Biochemist: The target is a coil-containing protein from an unclassified Caudoviricetes virus, possibly just one domain: MENMTTTENKYMILARIAMLLRRKGLHVSLTSQSTDNEYISMFVHYFVGEDAVIVEHLDARDATEQELLDWWSAIEG

The starting binder is a nanobody: QLQLVESGGGLVQAGGSMRLSCAASRNSHLPVTGWHRQAPGKQRELVAKIFLTRTSYADSVKGRFTISRDNTKNTVYLQMNSLKVEDTAVYYCAAYDLDDGKLYWGQGTQVTVSS

A model of the two together, with the target as the first chain:
């Protein structure tokens, strides 16, 4: 799969992941920047106590397409 | 209701190793889990976590602690090496159950590192 196609696939998979996590009650933002290189970040916020929040940040450049598919599978069970 | 049971805590000499276990009460889907600790007089702090396929660690334990998960046993582990006196705390397992959207905590296990 070509690099441009791989980036589009990652975005589509991340959008599905974000939707599934939101349905599970997590706060998720998915952002992209259109430059010469596409940058995609997902931020997930969840509470670990009444006032404490953990923020997970995934930069899609640090993940393979297969890892994202594994995330999808793990969320759906 | 999901129950988490920690085990493996106790007394260990500085420089030693210890492995904590956190067993889920049934075969449940736990892709989000972690270990926290609370030393006397301090706030509870995140030590290590698994978020889906990714792990991360507090700076104070990087290179010394390793979190892992065995999905066939519904168990999360914390391997603690090169222990220091400042690692002394009650260690808590936590898991976010994606099926009901709730965070669950174990009752904690004491880890005491003697010099």
């Amino acid at each position: 799969m070509e690099n441009m196609t791989t980036t589009e696939n990652k975005y589509m998979i991340l959008a599905r992941i974000a939707m599934l996590l939101r349905r599970k009650g997590l706060h998720v933002s998915l952002t992209s920047q259109s430059t010469d290189n596409e940058y995609i970040s997902m931020f997930v916020h969840y509470f670990v106590g009444e006032d404490a929040v953990i923020v997970e940040h995934l930069d899609a450049r640090d993940a393979t397409e297969q890892e994202l598919l594994d995330w999808w599978s793990a969320i759906e069970g | 209701q999901l129950q988490l049971v920690e085990s493996g805590g106790g007394l260990v000499q500085a420089g030693g190793s210890m492995r904590l276990s956190c067993a889920a009460s049934r075969n449940s889907h736990l892709p989000v889990t972690g270990w926290h600790r609370q030393a006397p007089g301090k706030q509870r702090e995140l030590v290590a976590k698994i978020f889906l396929t990714r792990t991360s660690y507090a700076d104070s334990v990087k290179g010394r602690f390793t979190i892992s998960r065995d999905n066939t046993k519904n168990t999360v582990y914390l391997q603690m090496n090169s222990l220091k006196v400042e690692d002394t705390a009650v260690y808590y397992c936590a898991a976010y159950d994606l099926d009901d959207g709730k965070l669950y905590w174990g009752q904690g296990t004491q880890v005491t590192v003697s010099s």

Where do they meet?

Structural biologist: Largely on target strands carrying V44, Y46, V55 and E56, and a helical surface carrying E67, W71, A74 and I75. Numbering is sequential along each chain, without an antibody scheme. All structures and binding outcomes here are computed rather than measured.

Biochemist: The start is our baseline until a candidate beats it. In CDR2, F51 rests against target V44, Y46, E56 and W71. Does the mutation F51L make the binder less sticky?

Structural biologist: Yes, it is predicted to be less sticky. No reliable pose emerges, but leucine probably fills this largely hydrophobic space less well than a ring.

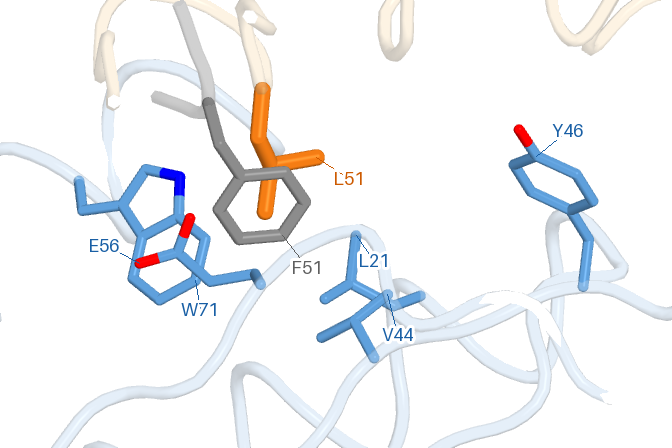
F51L beside target V44, Y46, E56 and W71, with the old side chain gray, the new one orange and target residues blue. The close-ups each come from a single predicted structure, whose polar contacts are dashed; the discussion ignores those that don't recur across predictions.

Biochemist: H29 in CDR1 touches target A74 and hydrogen-bonds to its backbone. Is my colleague right that H29Y binds more poorly?

Structural biologist: Yes, the prediction agrees. Its placement is uncertain; the longer tyrosine may be unable to reproduce that bond.

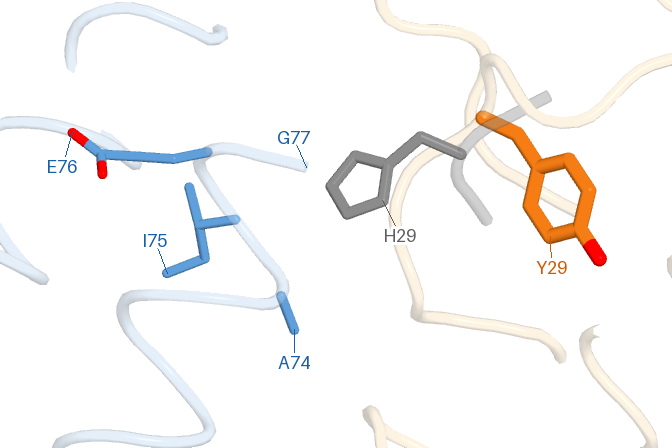
H29Y overlaid on the baseline pose, near target A74 and I75.

Biochemist: Does F51V, replacing the ring that meets target V44, Y46, E56 and W71, reduce affinity?

Structural biologist: Yes, predicted affinity falls sharply. There is no dependable pose, but valine is smaller than leucine and fares worse, suggesting that volume matters.

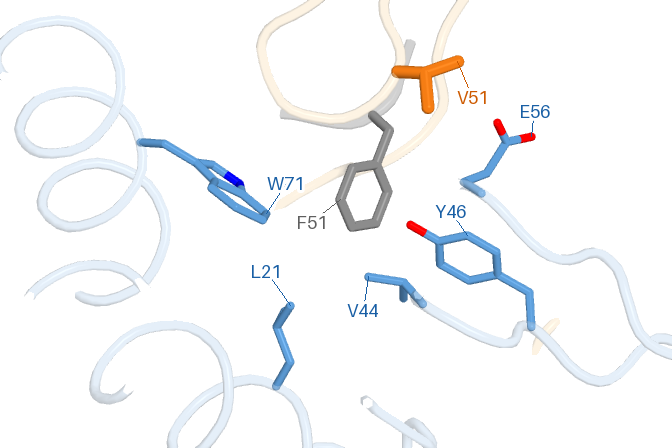
F51V among target L21, V44, Y46, E56 and W71.

Biochemist: R54 in CDR2 forms a salt bridge with target E67, hydrogen-bonds to the D62 backbone and leans on W71. Which way does R54S shift affinity?

Structural biologist: Steeply downward, as computed. The new contacts are unclear, but serine presumably lacks both the reach and the charge.

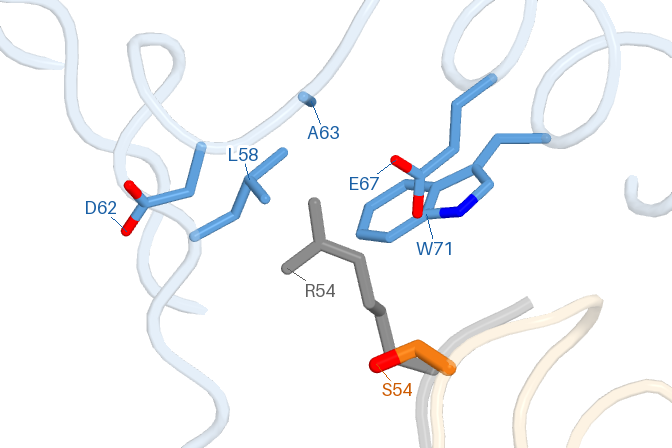
R54S overlaid on the baseline pose, near target D62, E67 and W71.

Biochemist: Y96 in CDR3 lies against target L26 and Y46. Is the Y96D candidate less sticky?

Structural biologist: Yes, far less in the prediction, with no settled pose. A short, charged aspartate is probably a poor partner for those hydrophobic surfaces.

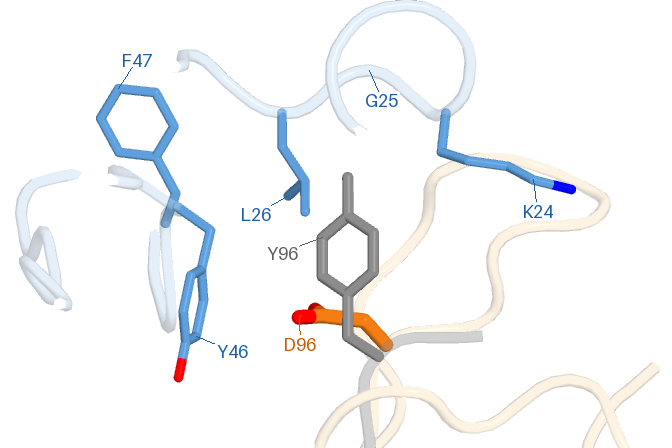
Y96D overlaid on the baseline pose, near target L26 and Y46.

Biochemist: F51E puts a carboxylate where phenylalanine touches target V44, Y46, E56 and W71. My colleague expects poorer binding. Do you?

Structural biologist: Yes, predicted binding is much poorer. Without a trustworthy pose, I can only infer that burying a negative charge beside target E56 is costly.

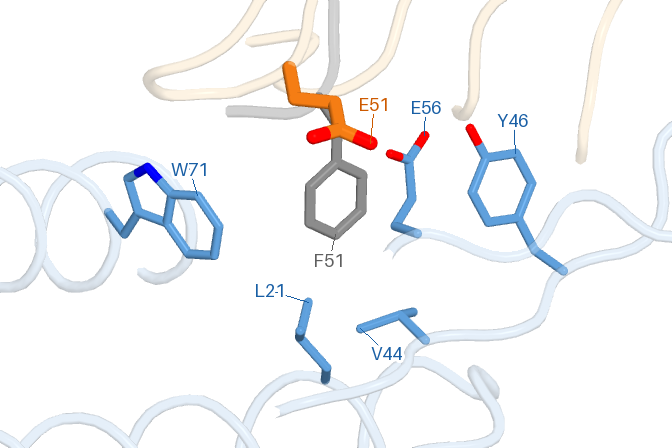
F51E overlaid on the baseline pose, among target V44, Y46, E56 and W71.

Biochemist: D99 in CDR3 only grazes target K24. Does D99W reduce affinity?

Structural biologist: Yes, computed affinity drops greatly, and the pose is unresolved. So faint a contact doesn't explain that; lost charge attraction or an altered loop might.

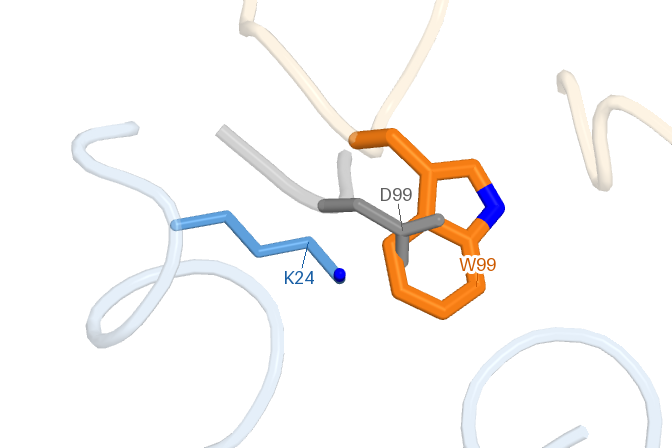
D99W beside target K24.

Biochemist: L52 in CDR2 nestles against target W71 and I75. Predict the direction for L52I.

Structural biologist: Downward; affinity is expected to drop. No clear pose shows why. Isoleucine has the same size and hydrophobic character, so shape may be responsible.

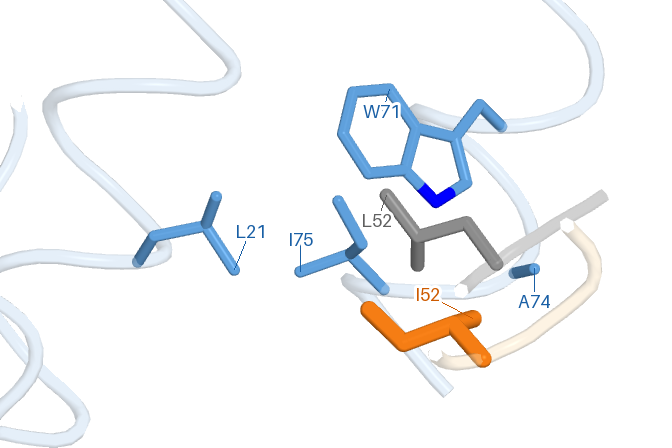
L52I near target L21, W71, A74 and I75.

Biochemist: R54N replaces the arginine that engages target D62, E67 and W71. Does the binder lose stickiness?

Structural biologist: Yes, it is modelled as less sticky, with uncertain geometry. Asparagine can hydrogen-bond but, like serine, cannot form the salt bridge, which likely contributes.

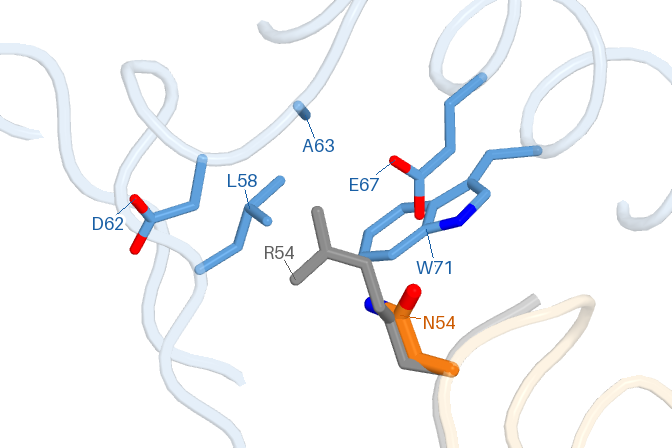
R54N overlaid on the baseline pose, near target D62, E67 and W71.

Biochemist: T53 in CDR2 touches and hydrogen-bonds to target E67 and W71. Does T53N bind more poorly, as my colleague thinks?

Structural biologist: Yes, the prediction sides with your colleague. The candidate cannot be placed reliably, but an amide may not fit where threonine's hydroxyl does.

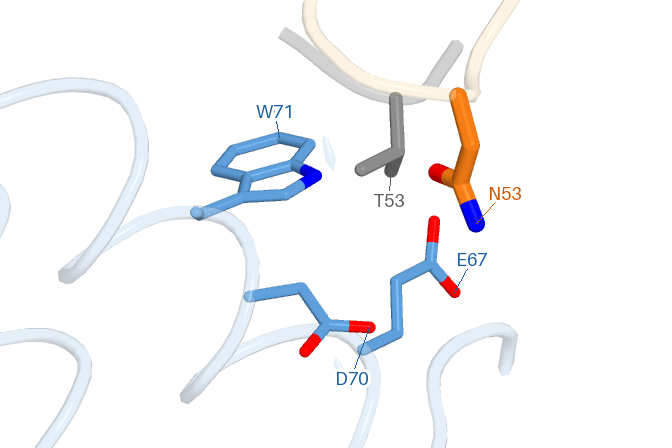
T53N overlaid on the baseline pose, near target E67, D70 and W71.

Biochemist: Does L52S, changing the leucine against target W71 and I75, reduce affinity?

Structural biologist: Yes, the predicted loss is large. No convincing pose results; small, polar serine probably gives up the hydrophobic contact.

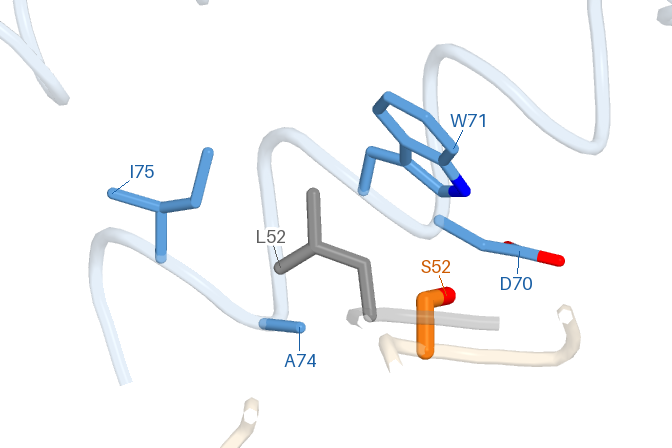
L52S overlaid on the baseline pose, near target W71 and I75.

Biochemist: P31 in CDR1 just brushes target A74. Which way does P31L move affinity?

Structural biologist: Upward; predicted affinity rises, and this candidate becomes the baseline. L31 now sits against target A74, although binder F51 loses contact with target Y46. Leucine's reach probably helps, and removing proline may also relax the loop.

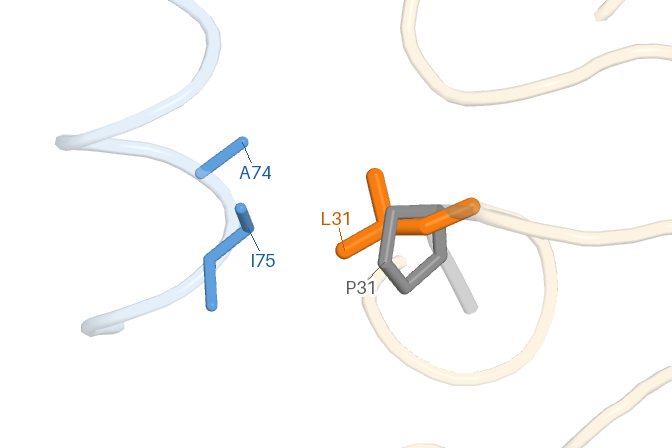
P31L beside target A74 and I75.

Biochemist: In this baseline, binder T53 hydrogen-bonds to target E67 and W71 and rests on the latter. Is it less sticky with T53K added?

Structural biologist: Yes, much less, by prediction. K53 merely skims target D70. Binder L31 gains contacts with target Y46 and W71, and binder V32 with target E56, but binder L52 and R54 leave target I75 and W71, respectively. Despite the nearby acids, lysine seems unable to replace threonine's short-range hydrogen bonds.

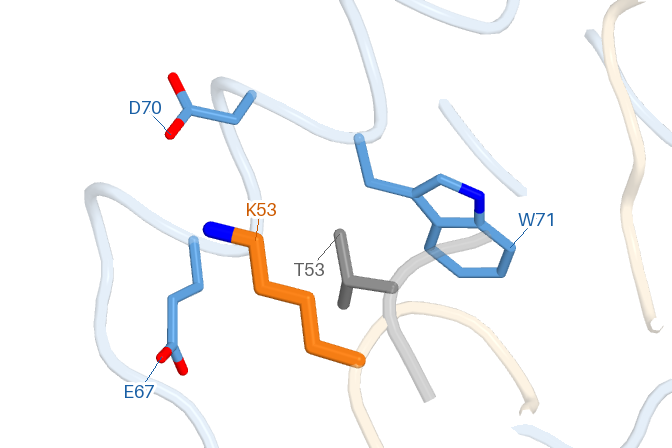
T53K near target E67, D70 and W71.

Biochemist: K49 in CDR2 contacts target I54 and forms a salt bridge with E56. My colleague suspects K49E binds more poorly. Is that so?

Structural biologist: Yes, computed binding is far poorer. The pose is indeterminate, but reversing the charge likely turns attraction to target E56 into repulsion.

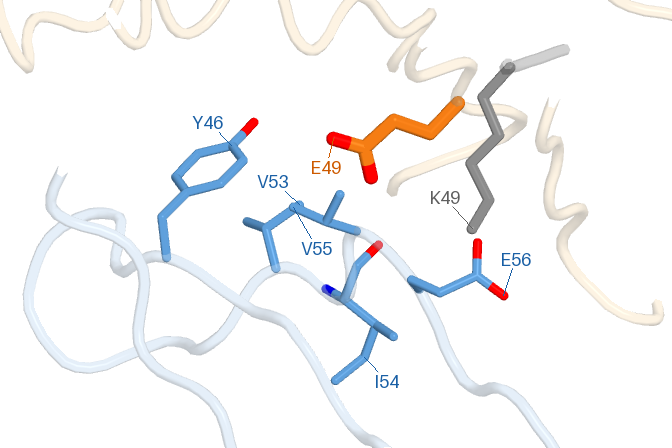
K49E near target I54, V55 and E56.

Biochemist: L52V shortens the side chain lying against target W71 and I75. Does it reduce affinity?

Structural biologist: No, it raises predicted affinity greatly and joins P31L in the baseline. V52 keeps both partners. Binder V32 moves from target Y46 to V55, and binder K49 now touches V55 and hydrogen-bonds to its backbone. K49 loses its packing against target E56 but keeps the salt bridge, while binder L103 leaves target V48.

A compact hydrophobic residue may let the binder settle better against the strand, where isoleucine is too bulky and serine too polar. Those candidates lack P31L, however, so the comparison is imperfect.

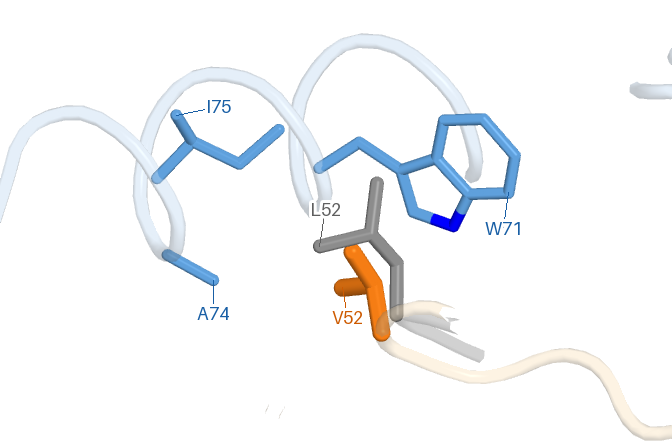
L52V beside target W71, A74 and I75.

Biochemist: V32 in CDR1 now touches target V55. Predict the direction for V32Y.

Structural biologist: Downward; expected affinity drops a long way. Y32 meets target Y46 and I54. Binder H29 gains a hydrogen bond to the target A74 backbone and contact with I75, and binder L31 trades target A74 for L21. Binder K49 loses both its interactions with target V55. The large ring probably displaces a better arrangement, despite the new contacts.

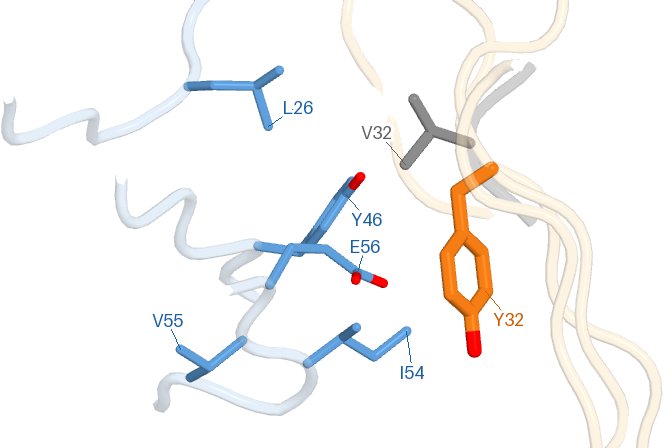
V32Y near target Y46, I54 and V55.

Biochemist: Which candidate is best overall?

Structural biologist: The one carrying P31L and L52V, predicted to bind far better than the start, with a confidently modelled interface: QLQLVESGGGLVQAGGSMRLSCAASRNSHLLVTGWHRQAPGKQRELVAKIFVTRTSYADSVKGRFTISRDNTKNTVYLQMNSLKVEDTAVYYCAAYDLDDGKLYWGQGTQVTVSS

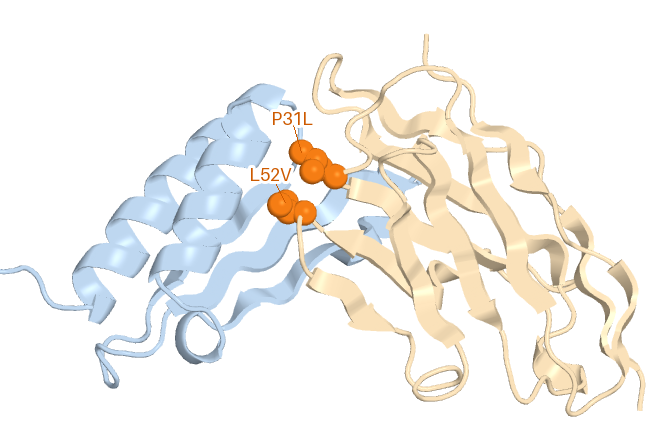
The whole final complex, with the target pale blue, the binder pale orange and the P31L and L52V side chains as orange spheres.

Biochemist: So what does this target want from a binder?

Structural biologist: The predictions favor a closely fitted CDR2 around target W71. That means an aromatic F51 reaching target L21, V44 and V55, a compact hydrophobic V52 against W71 and I75, and a small T53 hydrogen-bonding to W71. Positive charges flank them, with binder K49 paired to target E56 and binder R54 to target E67, each also bonding to the target backbone.

In CDR1, they favor leucine at 31 against target A74 and a small valine at 32 against target V55. In CDR3, aromatic Y96 covers target L26 and Y46 and hydrogen-bonds to the K24 and G25 backbone. Framework H36, L46 and W105 add contacts, though no mutation tests them.

The predictions argue against shrinking or charging binder position 51, removing the positive charge at 49 or 54, making 52 polar or 96 acidic, lengthening 53, and putting larger aromatic residues at 29, 32 or 99.